# Engineering a nanobody against a DUF1877 protein

The target is a DUF1877 domain-containing protein from Actinomycetes.

Target sequence: MGIRYYAYPLAPDVVADAVDEPRSFLSDDPLADAWGLGRPRRADMLYLDKCWRQLQRLTHPPDGAPRPAHALFAGNVTHTSEGWMPWTAVLTPAAVDEVARDLALLDASDVDALLAPDGGGTAGADDERRYVNHFLHEAQTFTARLQPRGWGLVYLIG

Starting nanobody, numbered sequentially: QVQLVESGGGLVQAGGSLRLSCAASRRTRSLAVMAWFRQAPGKEREFVAKIAGPFESTTYGDSVKGRFTISRDNAEYLVYLQMDSLKPEDTAVYYCAARRRYGSLDRPEDYDYWGQGTQVTVSS

Predicted structure:
């Protein structure tokens, strides 16, 4: 079972409450939401599948400082003997604004650089490039929609 | 705490129209989901419509899709249910409800705040 990423808008008035108790602001069944089964519509949430790992690396390479967009992907899970403990985080409206602006600066060439550090593409590399570009676009679209409305977000990795 | 007060219910002939309003004590944009439910005598509360989040995404129950429209007054504290092409089976008490979390749940138990209800009666 893969570790997946889900994010939901947060009204500005509840951001402080969500910091204290983020689980109260997450869906009971985020995977069903992502698959469009009971919903909000998928367009009203952010689902990144397992791609949050690649987007983490895209926004914070091991040898560099994280860029502002990294705040959207900064979590990690804690593995235990019984599985893992999920990660939750809240971004304020100001943080979403910074993330949206920074994500807008990334494009397919940044993904190419991430996936082919030694040069040379393969058919498998093309599939992964399309996969990462798809979810980068999803993150860009979601945060760009939130930005002008002054909303925050809560995200879950688990 | 959020208080919700419905208005606009009444008696209407089949084929007619009615507009329900829900006034909230907080701006409706600060609530993740606003919804309408209805309950006919002897039946369980039935989901009617919802408007969600900052994107104003709308969802409708199958029995009302195409006839009812939920909307929000961006200026303030109001949510509307425009009901067109009314049928006798639309007769029920209509409830406004709200929840703070943004998700895909349409069950009554998932809603945090409820109004007292307003009666809609559709005669043939």
């Amino acid at each position: 079972m893969g570790i997946r990423y889900y994010a939901y808008p947060l009204a500005p008035d509840v951001v402080a409450d969500a910091v204290d108790e983020p689980r109260s602001f997450l869906s009971d069944d985020p995977l069903a939401d992502a698959w469009g089964l009971g919903r909000p519509r998928r367009a009203d949430m952010l689902y990144l599948d397992k791609c949050w790992r690649q987007l983490q690396r895209l926004t914070h390479p091991p040898d560099g400082a994280p860029r502002p967009a990294h705040a959207l992907f900064a979590g990690n899970v804690t593995h235990t003997s019984e599985g893992w403990m999920p990660w939750t985080a809240v971004l304020t409206p100001a943080a979403v604004d910074e993330v949206a602006r920074d994500l807008a600066l990334l494009d397919a060439s940044d993904v190419d650089a991430l996936l082919a550090p030694d040069g040379g593409g393969t058919a498998g590399a093309d599939d992964e490039r399309r996969y990462v570009n798809h979810f980068l676009h999803e993150a860009q679209t979601f945060t760009a929609r939130l930005q002008p409305r002054g909303w925050g977000l809560v995200y879950l990795i688990g | 705490q959020v208080q919700l007060v419905e208005s606009g219910g009444g008696l209407v002939q089949a084929g007619g129209s009615l507009r329900l309003s829900c006034a909230a004590s907080r701006r409706t944009r600060s609530l993740a989901v606003m919804a309408w439910f209805r309950q006919a005598p002897g039946k369980e509360r039935e989901f009617v419509a919802k408007i969600a989040g900052p994107f104003e995404s709308t969802t409708y129950g199958d029995s009302v899709k195409g006839r009812f429209t939920i909307s929000r007054d961006n200026a303030e504290y109001l949510v509307y249910l425009q009901m067109d092409s009314l049928k006798p089976e639309d007769t029920a008490v209509y409830y406004c409800a709200a929840r703070r979390r943004y998700g895909s749940l349409d069950r009554p138990e998932d809603y945090d705040y409820w109004g007292q209800g307003t009666q809609v009666t559709v005669s043939s």

All structures and outcomes here are computational predictions, not laboratory measurements.

## Aromatic contacts in CDR2 and CDR3

The first variant changes binder Pro54 and Tyr102 to Met. The proline rests on target Pro9 and Trp151, and the tyrosine on target Tyr8, Pro9 and Asp44. Predicted affinity is compromised, and no reliable complex emerges. Flexible chains may be poor substitutes for these rings.

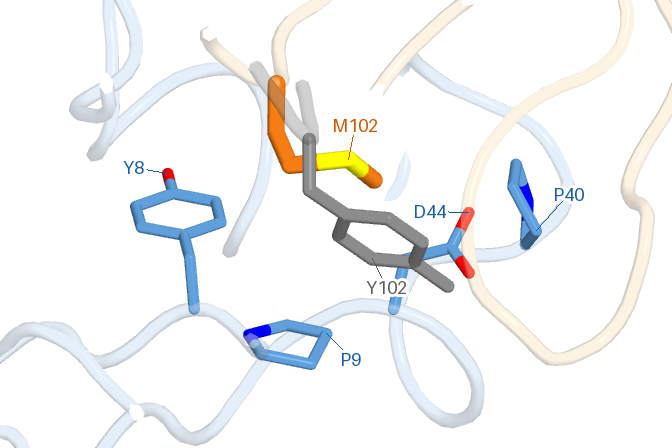
Tyr102 to Met (old side chain gray, new orange), with target Tyr8, Pro9 and Asp44 in blue. Here and below, any dashes link polar atoms that lie close in one sampled model; only those that persist from model to model count as bonds in the text.

Again from the starting sequence come Arg29 to Asn, Phe55 to Trp and Tyr102 to Arg. Arg29 grazes target Ala11 and Trp151, while Phe55 lies against target Asp44, Arg145, Leu146 and Arg149. The computed verdict is strongly unfavorable, with no dependable placement. Extra bulk at 55 or charge at 102 could disrupt packing.

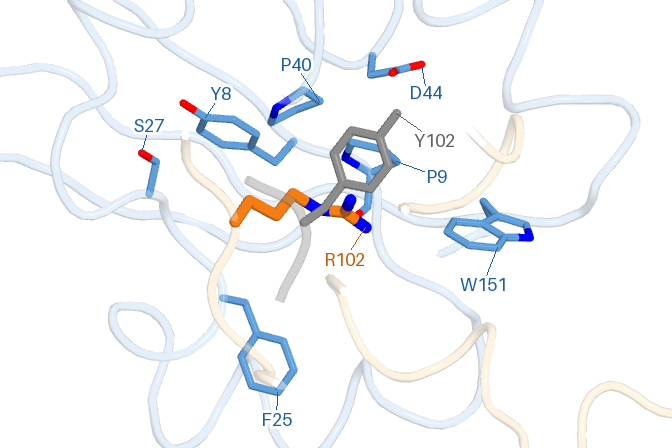
Tyr102 to Arg, near target Tyr8, Pro9 and Trp151.

The next variant combines Arg26 to Tyr, Ser104 to Met and Arg107 to Asn. Only Ser104 has a steady partner, hydrogen bonding to target Asp33. The edits push predicted binding downward. Losing that bond may matter, but the complex is too uncertain to tell.

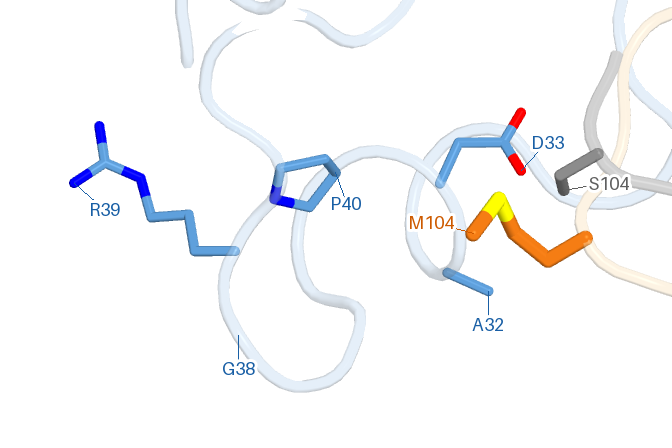
Ser104 to Met, near target Asp33 and Arg39.

Pro54 to Lys and Phe55 to Tyr alter neighbors that both contact target Arg149. Against the parent sequence, the modelled hold is far looser. No trustworthy arrangement appears; lysine plausibly suits this arginine-bordered hydrophobic patch poorly.

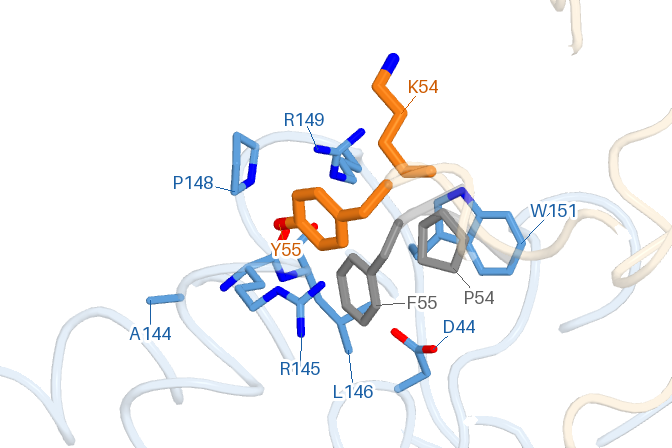
Pro54 to Lys and Phe55 to Tyr, overlaid on the parent pose near target Arg149 and Trp151.

Lys50 to Leu and Leu105 to Met, at positions without steady contacts, accompany Tyr102 to Arg, which replaces the ring on target Tyr8 and Pro9. The prediction is poorer binding, with the placement unresolved. Losing the ring is the likeliest cause.

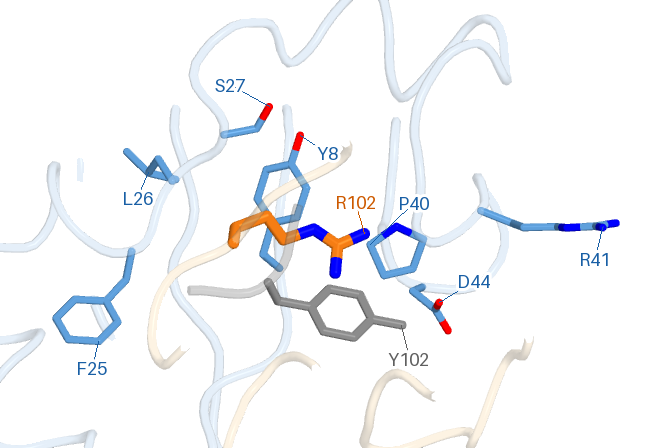
Tyr102 to Arg, near target Tyr8, Pro40 and Arg41.

Arg100 to Ser replaces a residue lying on target Phe25, and Asp110 to Glu lengthens an acid near target Asp28. Variant and parent sequence are predicted to bind about equally. Ser100 still touches Phe25 and hydrogen bonds to the target Ser24 backbone, while Glu110 preserves the like-charge pairing. Neither edit is kept.

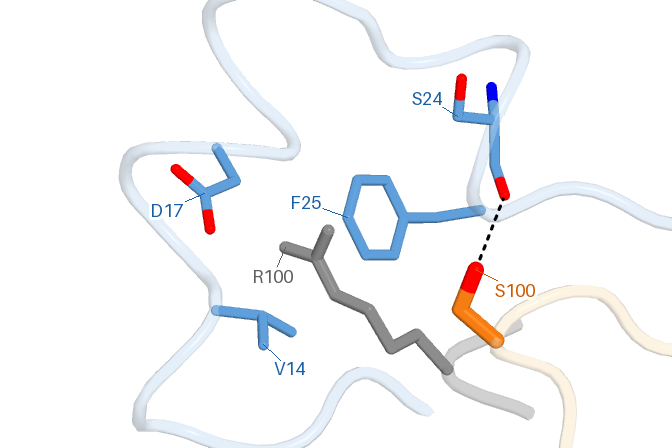
Arg100 to Ser, near target Ser24 and Phe25.

## Around target Trp151 and Arg39

Ala32 to Pro, at a CDR1 position with no regular partner, joins Tyr102 to Phe, which removes the hydroxyl from the ring on target Tyr8, Pro9 and Asp44. Predicted affinity is greatly improved, and this becomes the parent sequence. Phe102 retains those contacts, and both new residues reach target Trp151. Binder Arg29 gains a salt bridge to target Asp17. Added hydrophobic packing or a stiffer CDR1 may be responsible.

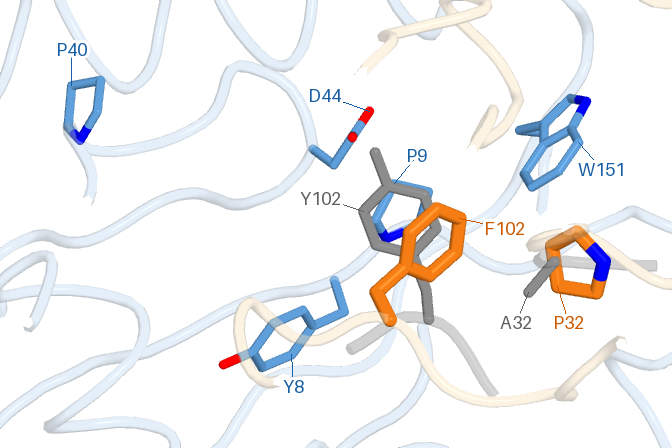
Ala32 to Pro and Tyr102 to Phe, near target Tyr8, Pro9 and Trp151.

Next come Ala52 to Arg, Thr59 to Tyr and Arg100 to Met. Ala52 skims target Asp44, Thr59 touches target Arg39, and Arg100 now lacks a steady partner. The modelled verdict is strongly unfavorable. Arg52 pairs with Asp44, but binder Phe102 loses target Trp151. A large cation near target Arg39 and Arg41 may cost more than its salt bridge returns.

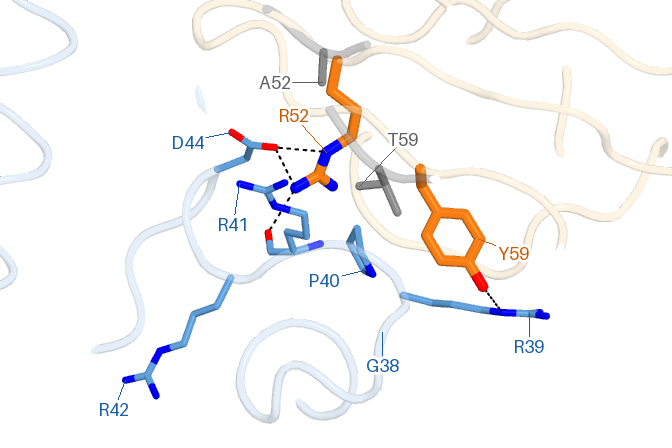
Ala52 to Arg and Thr59 to Tyr, near target Arg39, Arg41 and Asp44.

Ala52 to Glu, Ser57 to Asp and Phe102 to Tyr change three residues that meet target Asp44, the serine through a hydrogen bond. Together they push predicted binding sharply upward, and all enter the parent sequence.

The binder shifts. Glu52 forms a salt bridge with target Arg39, and Asp57 with both Arg39 and Arg41, despite the nearby Asp44. Tyr102 hydrogen bonds to the target backbone at Pro9, Leu26 and Asp28, while binder Arg99 and Arg100 pair with target Asp28 and Glu21, respectively. Charge complementarity probably contributes, although no edit is tested alone.

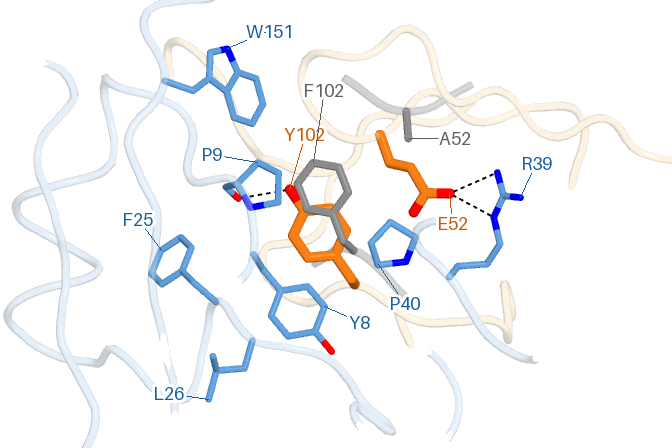
Ala52 to Glu and Phe102 to Tyr, near target Pro9, Leu26 and Arg39.

## The charged flanks

Arg29 to Tyr, Arg100 to Gly and Tyr102 to Lys follow. Arg29 brushes target Asp13, Arg100 pairs with target Glu21, and Tyr102 sits among target Tyr8, Pro9, Ser27 and Pro40. The expected hold is far looser than the parent sequence's, with no convincing complex. Removing both a ring and a salt bridge likely undermines CDR3.

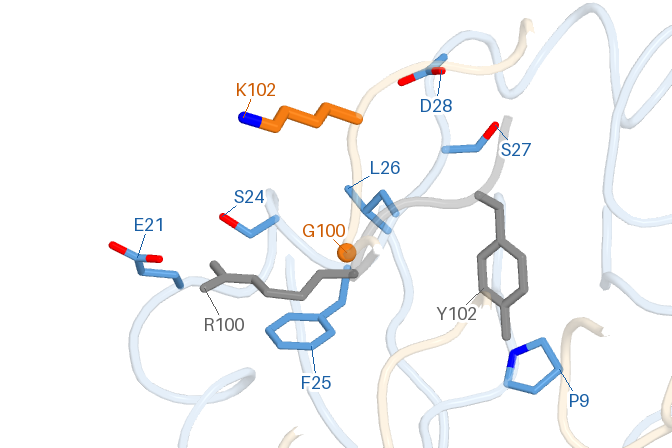
Arg100 to Gly and Tyr102 to Lys, overlaid on the parent pose near target Pro9 and Glu21.

Another variant carries Glu56 to Ser, Asp57 to His and Tyr102 to Asp. Glu56 has no lasting contact, Asp57 bridges target Arg39 and Arg41, and Tyr102 rests on target Tyr8 and Pro9. The result is much poorer predicted binding. The geometry is uncertain, but lost charge pairing and aromatic packing are reasonable suspects.

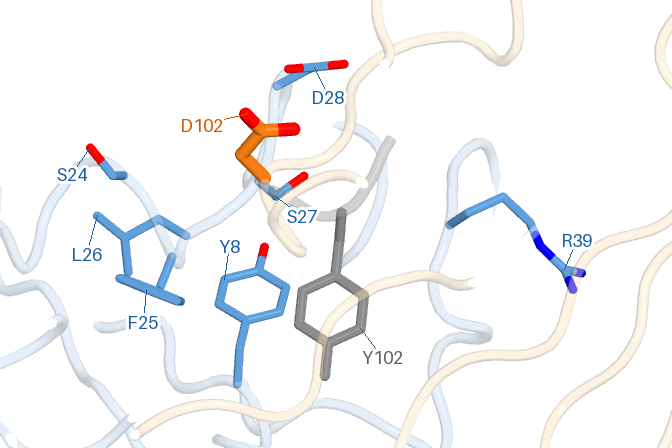
Tyr102 to Asp, overlaid on the parent pose near target Tyr8 and Asp28.

Ser30 to Asp, Gly53 to Ser and Asp57 to Tyr alter, respectively, light contacts around target Asp13, a glancing contact with target Trp151, and the bridges to target Arg39 and Arg41. This variant is predicted to bind far more weakly. Tyr57 touches both arginines without balancing their charge, and Asp30 approaches Asp13, suggesting two electrostatic penalties.

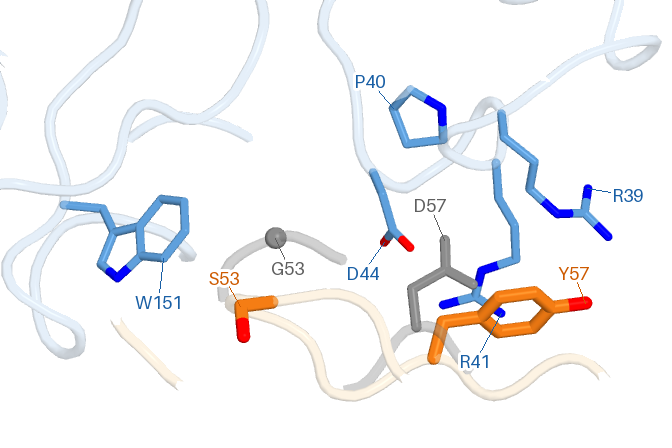
Asp57 to Tyr and Gly53 to Ser, near target Arg39, Arg41 and Trp151.

Arg29 to Lys and Ser30 to Met change residues grazing target Asp13, while Arg101 to Tyr replaces one bonded to target Arg23, Ser24, Ser27 and Asp28. Predicted affinity is essentially unaltered, so the parent sequence stays. Tyr101 leans on Asp28, which loses two salt bridges, but Lys29 pairs with target Asp17. Gains in CDR1 may offset losses in CDR3.

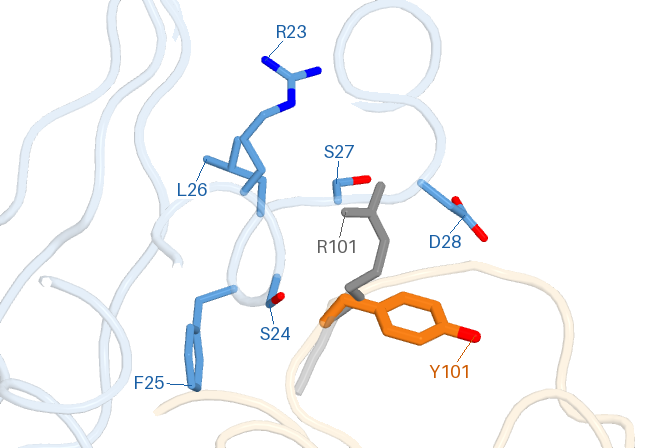
Arg101 to Tyr, near target Ser24, Ser27 and Asp28.

Glu52 to Gln neutralizes a partner of target Arg39, while Gly53 to Phe and Pro54 to Lys change residues beside target Trp151. The computed verdict is strongly unfavorable. Gln52 forms no salt bridge, Phe53 finds no steady partner, and Lys54 retains only Trp151. Binder Phe55 leaves target Arg145 and Leu146, suggesting that CDR2 is unseated.

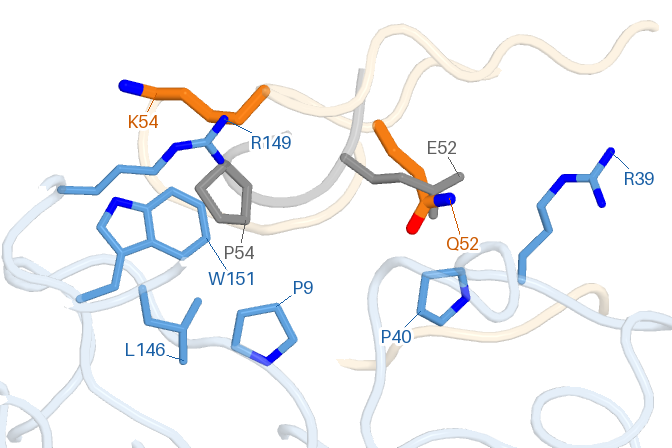
Glu52 to Gln and Pro54 to Lys, near target Arg39, Arg149 and Trp151.

Arg29 to Tyr, Arg99 to Ser and Asp110 to Glu come next. Arg29 skims target Asp13, Arg99 pairs with target Asp28, and Asp110 has no consistent contact. The edits drive predicted binding sharply downward. Tyr29 and Ser99 lack steady partners, Glu110 approaches Asp28, and binder Arg101 loses backbone contacts on the target. A less positive CDR3 probably suits Asp28 poorly.

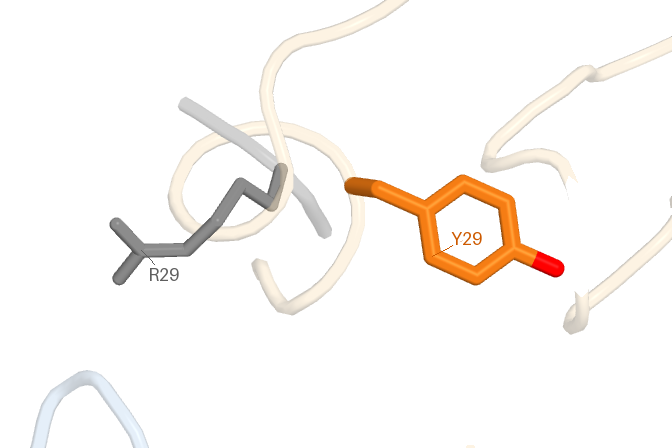
Arg29 to Tyr, with the parent binder overlaid on the new pose and no target residue close enough to draw.

## The target helix around Leu146

Phe55 to Tyr modifies the ring against target Arg145, Leu146 and Arg149, and Arg100 to Val replaces the partner of target Glu21. The modelled hold is looser than the parent sequence's. Tyr55 keeps its packing and hydrogen bonds to the Leu146 backbone, while Val100 touches only target Phe25. The cost may lie in burying a hydroxyl or in losing the Glu21 bridge, which was absent when Ser100 was tolerated.

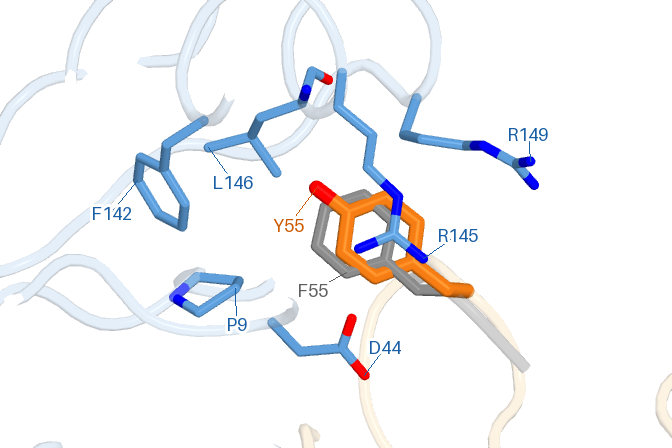
Phe55 to Tyr, near target Arg145, Leu146 and Arg149.

Gly53 to Arg adds a side chain beside target Trp151, and Phe55 to Gln replaces the ring on the helix. The prediction is poorer binding. Arg53 reaches Trp151 but approaches target Arg149, and Gln55 engages only target Asp44. Repulsion and lost helix packing could both contribute.

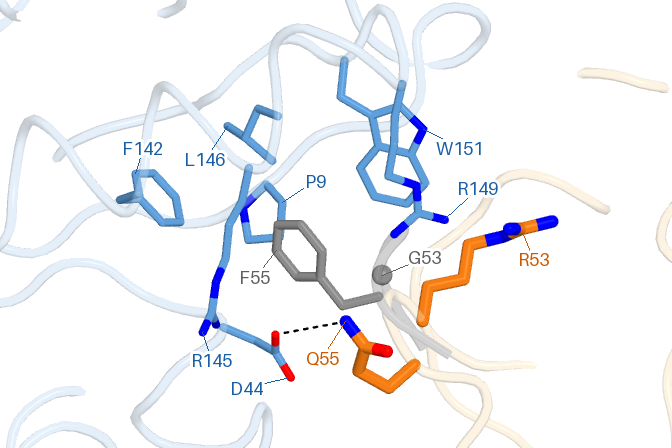
Gly53 to Arg and Phe55 to Gln, near target Asp44, Arg149 and Trp151.

Phe55 to Ile exchanges the same ring for a branched chain, and Gly103 to Ser enlarges a residue grazing target Asp28 and Arg39. The variant is predicted to bind far more weakly, with no reliable placement. Isoleucine may fit poorly, or CDR3 may need glycine's flexibility.

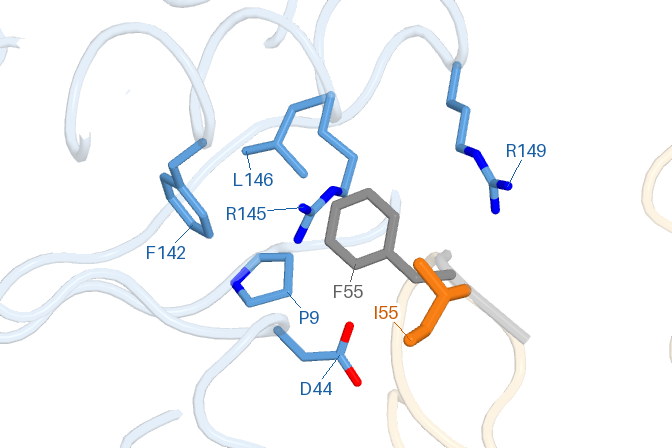
Phe55 to Ile, near target Arg145, Leu146 and Arg149.

## The whole interface

The best design carries Ala32 to Pro, Ala52 to Glu and Ser57 to Asp, with Tyr102 restored, and is predicted to bind far better than the start.

Final sequence: QVQLVESGGGLVQAGGSLRLSCAASRRTRSLPVMAWFRQAPGKEREFVAKIEGPFEDTTYGDSVKGRFTISRDNAEYLVYLQMDSLKPEDTAVYYCAARRRYGSLDRPEDYDYWGQGTQVTVSS

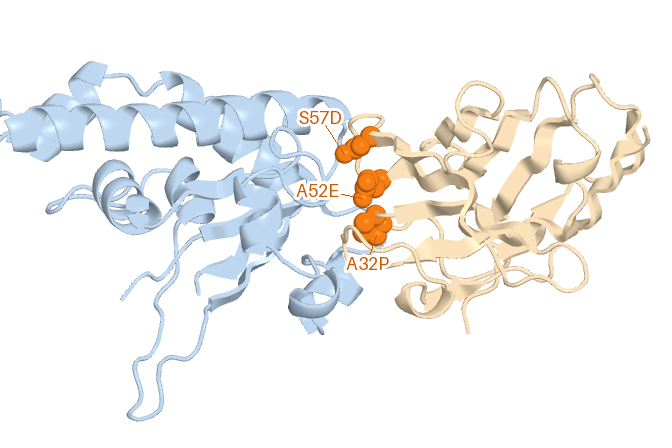
The final complex, with target pale blue, binder pale orange and side chains differing from the start as orange spheres.

The predictions favor a binder built on rings: Pro54 against target Pro9 and Trp151, Phe55 against the target helix around Leu146, and Tyr or Phe at 102 against target Tyr8 and Pro9, with Pro32 as possible support. They also favor complementary charges, with binder Glu52 and Asp57 facing target Arg39 and Arg41, and binder arginines 99 to 101 facing target Glu21 and Asp28.

They disfavor nonaromatic residues at binder positions 55 and 102, positive charge at 52 to 54, and acids near target Asp13 or Asp28. Because every variant combines edits, these preferences remain inferences for any single position.